Side-chain swaps in a minibinder against a phi13 family phage major tail protein

The site on this phi13 family phage major tail protein mixes nonpolar side chains, charged groups and loops with exposed backbone. A binder has to fit that uneven surface while compensating for the water it strips from polar groups. All structures and effects described here are model predictions, and none has been checked by experiment.

Target, possibly a single domain of the protein: MPAADFTTMADLRTSLIRKALRYAIFAADTTADTVASPFDQAGILQALPAGYVPVGYTTTDGVTFSGDLSNSDVESGQSSSPTRSDVETDIQTAQWVPQETNEAAVALYENLPLSGADALPAIGSATWTWSRPLVPPTLYRRLLFIAEDLNKVTGQPLYIVRHFPSALRSGREDEQWTRTSEISRGVTYQAYVDETVGTDSVTWIDGPGWRDFAPEEDEGGGA

Starting binder, 86 residues: SDEEADEGYRFYLRILMEQARSIKAKIEAGGLSEQERADLREQGENYKKALERTLAEMERRGTSSPELLEEYRRRIREIEEIIRGL

Backbone model:
């Protein structure tokens, strides 16, 4: 019994959970389509729909997903009262800090459109301007997070993809202007149920390195 | 470390190029409407801009290998060629 198979699988899962240093974040306004699957039937990563823009590189702290603990603490599920609602306590959030100041990072921080006539122009091409509205806007985004790891036996990439089809900014780092502190643009987005997709969060794992774990050829007749 | 940062930049390049090359596949499949072509052109420009900004940051920091910088430049030109097909 090769210990390498168990160790490889255990290490892979631990690596993906603890060290998501290889990742990308994409964002779109809700005029874009939701992602039904980032993979084809063979597990090959597919193009995202039009309107998903890369958010840019983040700090080495990566993306923090929270909220699973609240769902598991609420209660054992049953068909009892929906007004006590596990939905209200099953909150999913994603938090990150952009490494660079770019159009998407500022738009997500300032609650501005990502595309269209009201989107920020390219950096340096014109004055950036926006006004604080009298009523805080509700501007939902579609978010998609891709992390990569490698199958340590085969060297092939595998991916964890998470999609928040309807996410709303639920927090941002306070904006302080001091002589001693830099302005940070860290953001937190909360996932909400998207009526088209029917859930607030979808996660996939696939890729050629993932498919390499499938049952494979017979070993050919014993020792 | 500088090598770990370069691995991150290499992955970012790979993912964005996979997205850009999917546009090329759609061009080759044919049948794109005028609106679909416009949408794909904007999408490709967004990928190009993202890589150009990352390349500019890498050049400013000065810690990335010359081979990686040149690969970024080649891939950006590849996206330009893809966009021209739209």
């Amino acid at each position: 019994m090769p210990a390498a198979d168990f160790t490889t699988m255990a290490d892979l899962r631990t690596s993906l959970i603890r060290k998501a240093l290889r990742y990308a974040i994409f964002a779109a306004d809700t005029t874009a389509d939701t992602v039904a699957s980032p993979f084809d039937q063979a597990g090959i990563l597919q193009a995202l729909p039009a309107g998903y823009v890369p958010v840019g590189y983040t700090t080495t702290d990566g993306v923090t997903f929270s909220g699973d603990l609240s769902n598991s603490d609420v209660e054992s599920g049953q068909s009892s009262s929906p007004t006590r609602s596990d939905v209200e306590t099953d909150i999913q959030t994603a938090q990150w800090v952009p490494q660079e100041t770019n159009e998407a990072a500022v738009a997500l921080y300032e609650n501005l459109p990502l595309s269209g006539a009201d989107a920020l122009p390219a950096i340096g091409s014109a004055t950036w301007t926006w006004s604080r509205p009298l009523v805080p806007p509700t501007l939902y985004r579609r978010l998609l997070f891709i992390a990569e790891d490698l199958n340590k036996v085969t060297g092939q990439p595998l991916y964890i993809v998470r999609h928040f089809p309807s996410a709303l900014r639920s927090g941002r780092e306070d904006e302080q202007w001091t002589r001693t502190s830099e302005i940070s643009r860290g953001v937190t987005y909360q996932a909400y149920v998207d009526e088209t997709v029917g859930t607030d969060s979808v996660t996939w794992i696939d890729g050629p390195g993932w498919r390499d774990f499938a049952p494979e050829e017979d070993e050919g007749g014993g020792a | 470390s500088d090598e770990e940062a370069d691995e991150g930049y290499r992955f970012y390049l790979r993912i964005l190029m996979e997205q850009a090359r999917s546009i090329k596949a759609k061009i080759e499949a044919g049948g794109l409407s005028e609106q679909e072509r416009a949408d794909l052109r904007e999408q490709g420009e967004n990928y190009k801009k993202a890589l150009e900004r990352t390349l500019a940051e890498m050049e400013r920091r000065g810690t990335s290998s010359p081979e990686l910088l040149e690969e970024y430049r080649r891939r950006i030109r590849e996206i330009e060629e893809i966009i021209r097909g739209l």

The binder meets the target with its first two helices. Each variant is built from the running best and compared with it, beginning with the starting design.

1. Swapping binder phenylalanine 11 to lysine is expected to reduce affinity. In the first helix, Phe11 rests against target Arg22, Tyr23, Glu148 and Tyr159, whereas the variant has no reliable placement. Lysine could in principle pair with Glu148, but it removes a flat nonpolar face and brings positive charge near Arg22.

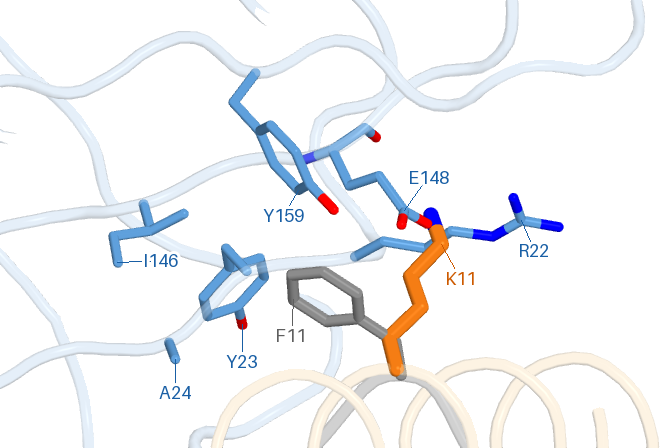
Phenylalanine 11 to lysine, overlaid on the earlier pose near Arg22, Tyr23, Glu148 and Tyr159, with the old side chain gray, the new one orange and target residues blue. These views use one predicted model apiece and draw its polar contacts as dashes; the discussion ignores those that don't recur across predictions.

2. Changing binder isoleucine 15 to asparagine lowers predicted affinity. One turn beyond Phe11, Ile15 touches target Phe26 and Ile146, both on strands. The variant's binding mode is uncertain, plausibly because these hydrocarbon neighbors offer an amide no hydrogen bonds.

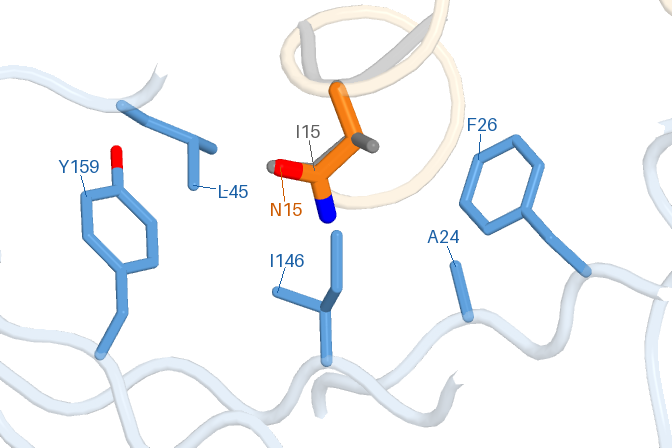
Isoleucine 15 to asparagine, overlaid on the earlier pose near target Phe26 and Ile146.

3. Binder tyrosine 12 to phenylalanine, leucine 16 to valine and glutamate 42 to asparagine are together expected to reduce affinity. Tyr12 lies over target Ala24 and Gly56, Leu16 meets Phe26 and Pro54, and Glu42 has no stable partner. No dependable complex emerges. The lost hydroxyl or the shorter side chain at 16 could matter, but their effects cannot be separated.

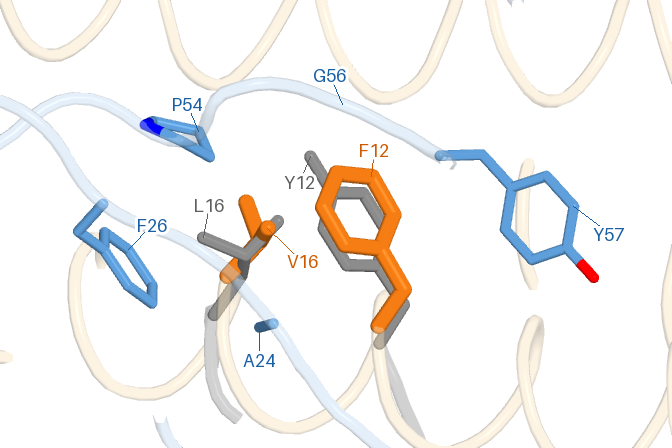
Tyrosine 12 to phenylalanine and leucine 16 to valine, with target Ala24, Phe26, Pro54 and Gly56.

4. With binder leucine 16 to isoleucine, expected affinity is essentially unchanged. Ile16 keeps the contacts with target Phe26 and Pro54, suggesting that an aliphatic side chain of the same volume serves equally well. The running best retains leucine.

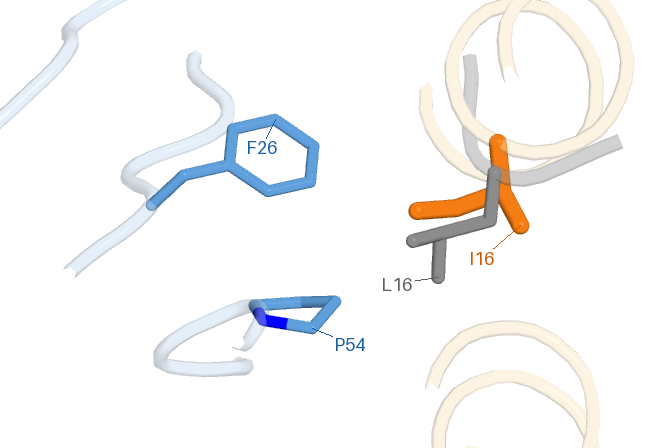
Leucine 16 to isoleucine beside target Phe26 and Pro54.

5. Predicted affinity falls when binder phenylalanine 11 to methionine, tyrosine 12 to tryptophan and isoleucine 15 to valine are combined. The original residues cover the target strands around Tyr23, Ala24 and Phe26, and the variant cannot be placed reliably. All the replacements are hydrophobic, so shape probably matters too, though no single swap can be blamed.

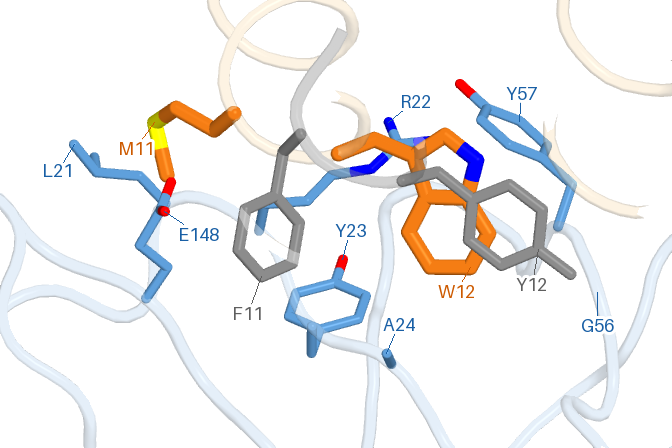
Phenylalanine 11 to methionine and tyrosine 12 to tryptophan, near target Arg22, Tyr23, Ala24 and Gly56.

6. Binder leucine 16 to phenylalanine is expected to reduce affinity. The modelled complex becomes uncertain. Since leucine and isoleucine both fit against target Phe26 and Pro54, the rigid ring may be too bulky for that space.

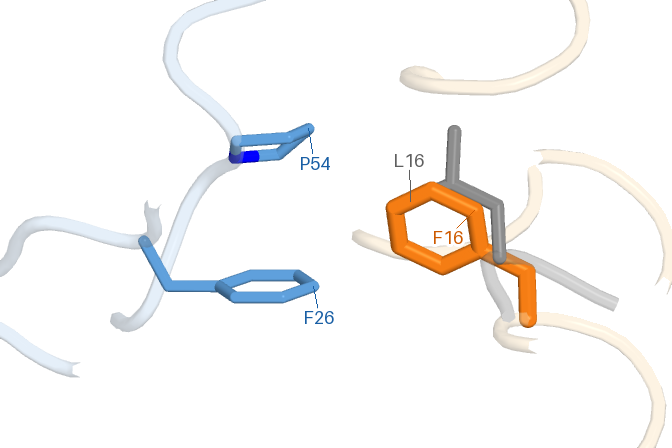
Leucine 16 to phenylalanine next to target Phe26 and Pro54.

7. A variant with binder phenylalanine 11 to asparagine, aspartate 39 to glutamate and arginine 53 to alanine has lower expected affinity. In the second helix, Asp39 only grazes target Ala50, while Arg53 forms a salt bridge with Glu100 and touches Asn102 and Ile123. The variant has no settled position. Losing either the ring or the charge pair could account for this.

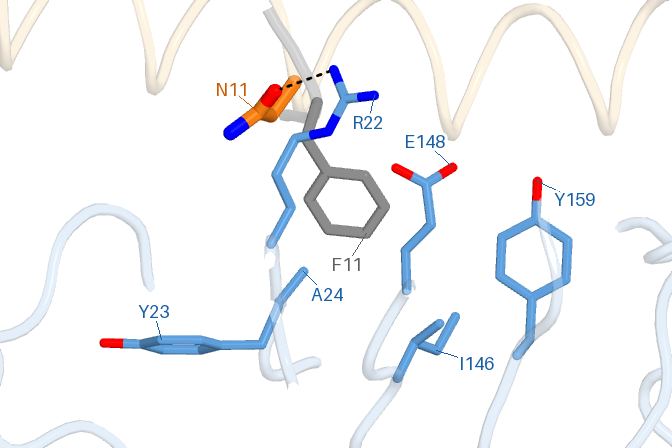
Phenylalanine 11 to asparagine among target Arg22, Tyr23, Glu148 and Tyr159.

8. Replacing binder tyrosine 12 with arginine is expected to reduce affinity. The tyrosine ring covers target Ala24 and Gly56, while the arginine variant yields no convincing complex. Such small residues leave a shallow surface that probably suits a flat ring better than a flexible, charged chain.

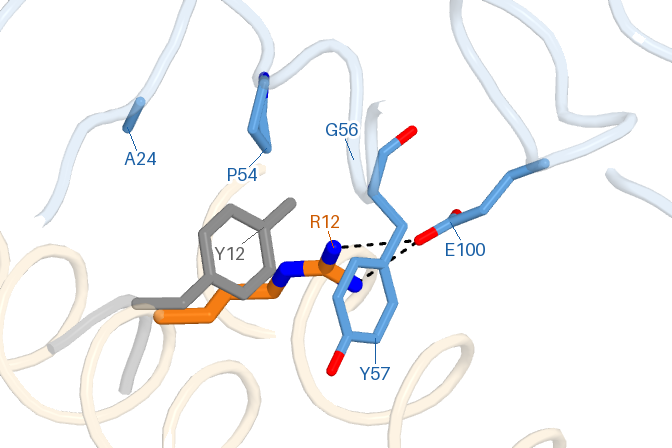
Tyrosine 12 to arginine near target Ala24, Gly56 and Tyr57.

9. Binder glycine 8 to aspartate, glutamate 18 to methionine and asparagine 46 to histidine are together expected to enhance affinity. Gly8 only brushes target Tyr57, but Asp8 forms a salt bridge with Arg22, replacing the one from binder Glu7. Glu18 scarcely reaches target Leu45 and Tyr159, whereas Met18 lies along the loop of Leu45, Gln46 and Ala47. Binder His46 keeps its predecessor's contact with target Val53. Binder Phe11 also gains target Ala24, while Arg53 loses Asn102 and Ile123. The new charge pair and nonpolar cover are both plausible contributors, but neither is isolated. All three swaps enter the running best.

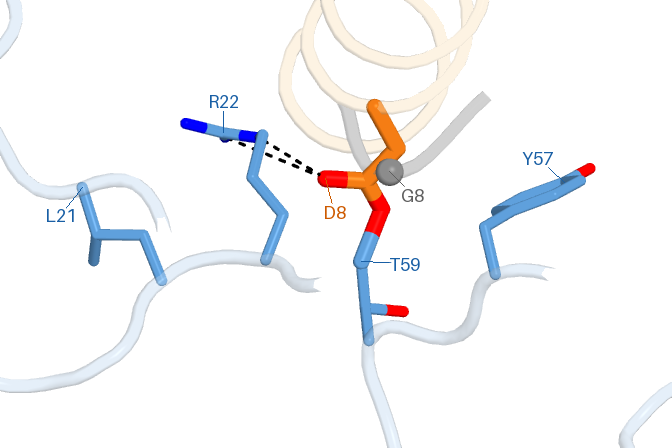
Glycine 8 to aspartate with target Arg22, Tyr57 and Thr59.

10. Combining binder aspartate 8 to glutamine, phenylalanine 11 to histidine and arginine 53 to valine is expected to reduce affinity sharply. The swaps remove the charges that pair with target Arg22 and Glu103, now the partner of binder Arg53, and put a more polar ring beside target Tyr23 and Ala24. No trustworthy arrangement remains, and any of these changes could contribute.

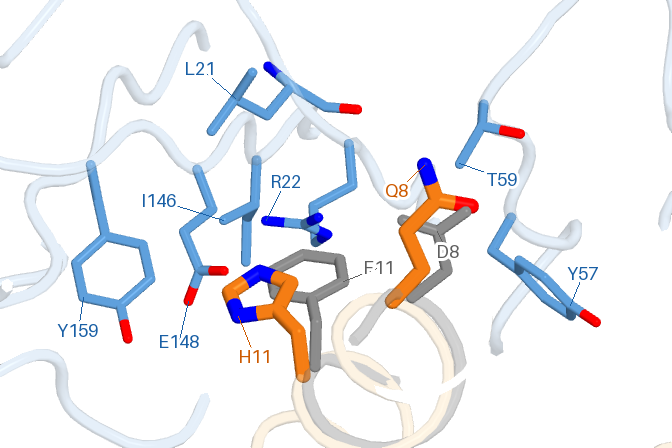
Phenylalanine 11 to histidine and aspartate 8 to glutamine, overlaid on the earlier pose near target Arg22, Tyr57 and Glu148.

11. A large loss of affinity is predicted for binder leucine 16 to histidine, leucine 40 to lysine and threonine 54 to glutamine. Of the original residues, only Leu16 makes firm contact, with target Phe26 and Pro54; Thr54 just skims Tyr57. The variant's placement is unresolved. A polar ring probably fits poorly at 16, although the other swaps could disturb the binder's own fold.

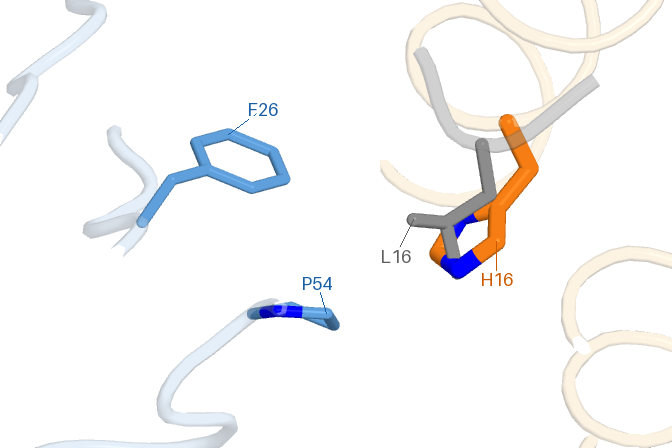
Leucine 16 to histidine beside target Phe26 and Pro54.

12. Binder phenylalanine 11 to tryptophan, isoleucine 15 to glutamate and leucine 40 to phenylalanine are expected to reduce affinity greatly. Leu40 has no lasting target contact, but the other swaps enlarge the ring beside target Tyr23 and put a charge against Phe26 and Ile146. The complex is no longer well defined. Crowding and charge burial are both possible causes.

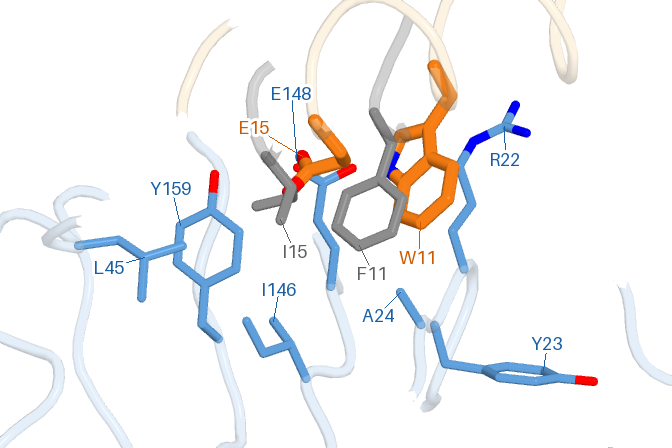
Phenylalanine 11 to tryptophan and isoleucine 15 to glutamate, near target Tyr23, Ile146 and Tyr159.

13. Predicted affinity drops steeply with binder isoleucine 15 to proline. The variant has no clear binding mode. Proline cannot reach as far toward target Phe26 and Ile146, and its missing backbone hydrogen probably disrupts the first helix.

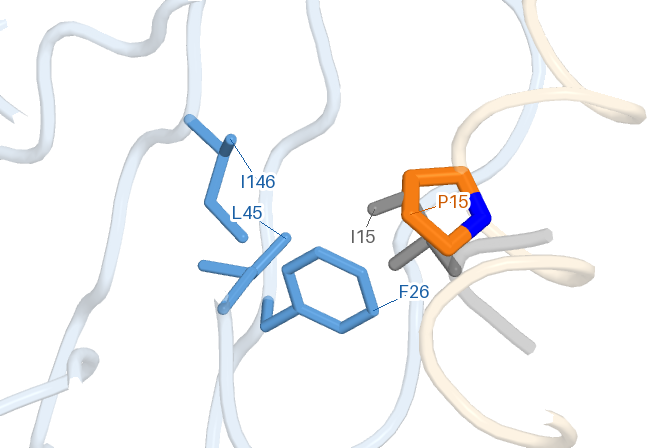
Isoleucine 15 to proline with target Phe26, Leu45 and Ile146.

14. Binder methionine 18 to isoleucine is expected to enhance affinity greatly. Both side chains touch target Leu45, Gln46 and Ala47. Elsewhere, binder Tyr12 regains contact with target Ala24, and binder Arg53 settles against Glu100. These shifts do not explain so large a gain, though the less flexible isoleucine may sit more snugly on the loop. Ile18 joins the running best.

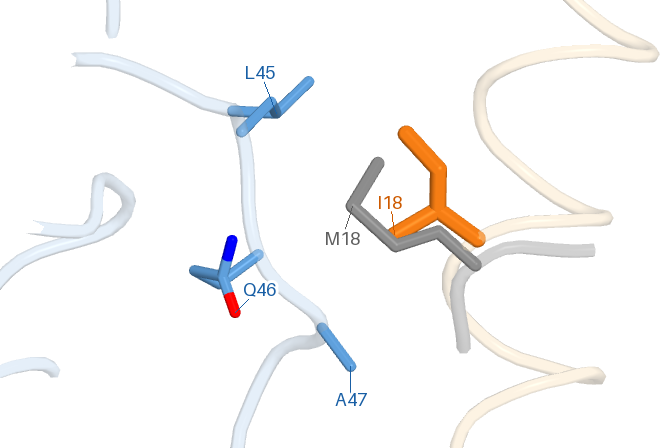
Methionine 18 to isoleucine against target Leu45, Gln46 and Ala47.

15. On its own, binder phenylalanine 11 to histidine is expected to reduce affinity severely. Phe11 here touches target Arg22, Tyr23, Ala24, Ile146 and Glu148, while the variant lacks a reliable position. An aromatic ring alone is evidently insufficient, and the site probably favors the size and nonpolar face of phenylalanine.

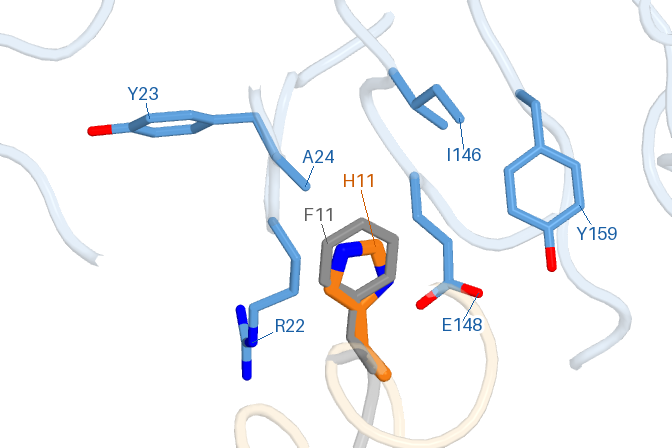
Phenylalanine 11 to histidine among target Arg22, Tyr23, Ala24, Ile146 and Glu148.

16. Swapping binder glutamine 19 to leucine gives a large rise in expected affinity. Gln19 touches target Phe26 and Ala47 and hydrogen-bonds to the backbone of Leu48. Leu19 gives up that bond but keeps both neighbors and adds Leu45 and Gln46. Binder Ile15 shifts from target Phe26 to Ala24 and Tyr159, Asp8 gains Tyr57, Leu16 loses Pro54 and Ile18 loses Gln46. Nonpolar packing between strand and loop appears to outweigh the hydrogen bond. Leu19 is carried forward.

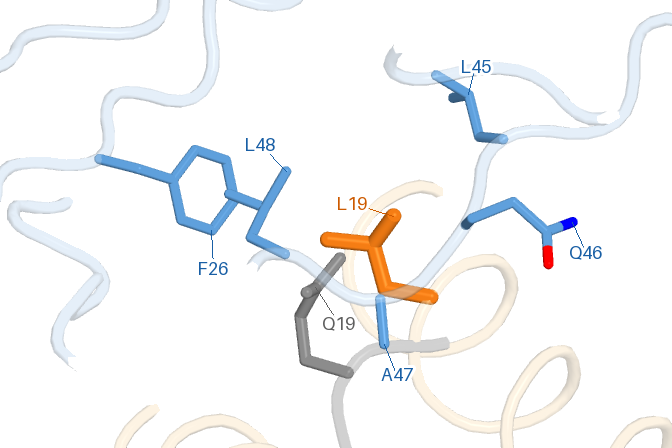
Glutamine 19 to leucine with target Phe26, Leu45, Gln46, Ala47 and Leu48.

17. Binder glutamate 7 to tyrosine, isoleucine 15 to methionine and glutamate 42 to tyrosine are together expected to reduce affinity substantially. Tyr7 leans on target Arg22, which Glu7 hardly reaches. Met15 keeps target Ile146 and Tyr159 but trades Ala24 for Leu45. Tyr42 retains target Ala50 but loses the hydrogen bond to the Gly51 backbone, which binder Gln43 picks up. Binder Phe11, Asp8 and Ile18 lose target Ala24, Thr59 and Tyr159, respectively. The first helix may be seated less well, but the contacts single out no swap.

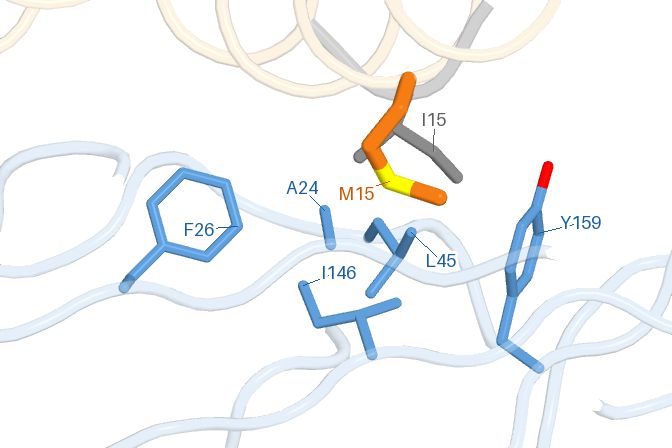
Isoleucine 15 to methionine near target Ala24, Leu45, Ile146 and Tyr159.

Variant 16 is the best design overall, with far higher predicted affinity than the start and a confidently modelled interface. It carries glycine 8 to aspartate, glutamate 18 to isoleucine, glutamine 19 to leucine and asparagine 46 to histidine.

Final binder: SDEEADEDYRFYLRILMILARSIKAKIEAGGLSEQERADLREQGEHYKKALERTLAEMERRGTSSPELLEEYRRRIREIEEIIRGL

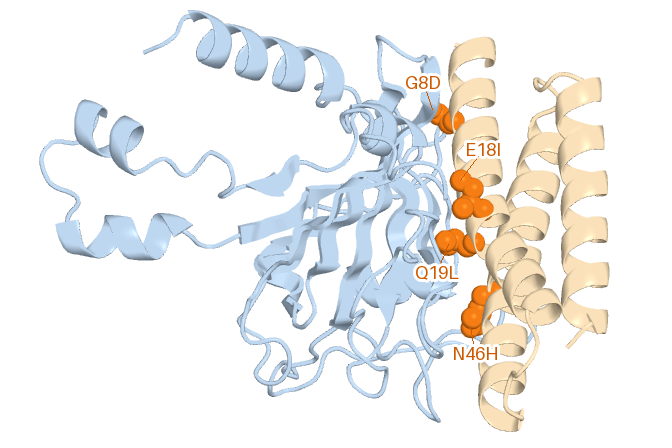
The final complex, with the target pale blue, the binder pale orange and side chains that differ from the start as orange spheres.

The predictions favor a closely fitted, largely nonpolar face on the binder's first helix. Phe11 suits the patch around target Arg22, Tyr23 and Ala24, Tyr12 covers Ala24 and Gly56, and Ile15 meets Ile146 and Tyr159. Position 16 takes leucine or isoleucine beside target Phe26. The clearest gains come from branched aliphatic side chains, binder Ile18 and Leu19, against the target loop around Leu45.

Charge pairs border this core in the final model: binder Asp8 with target Arg22, Arg14 with Glu148, Arg53 with Glu103, and Arg60 with Glu182. In the second helix, binder Glu42, Gln43 and Tyr47 hydrogen-bond to the target backbone between Leu48 and Tyr52, and binder His46 rests on Val53 and Pro54. The individual value of these contacts is not established.

The predictions argue against polar or charged replacements at binder positions 11 and 15, arginine at 12, a ring at 16 and proline at 15. They favor matching each side chain's size and shape to its site over simply adding hydrophobic bulk.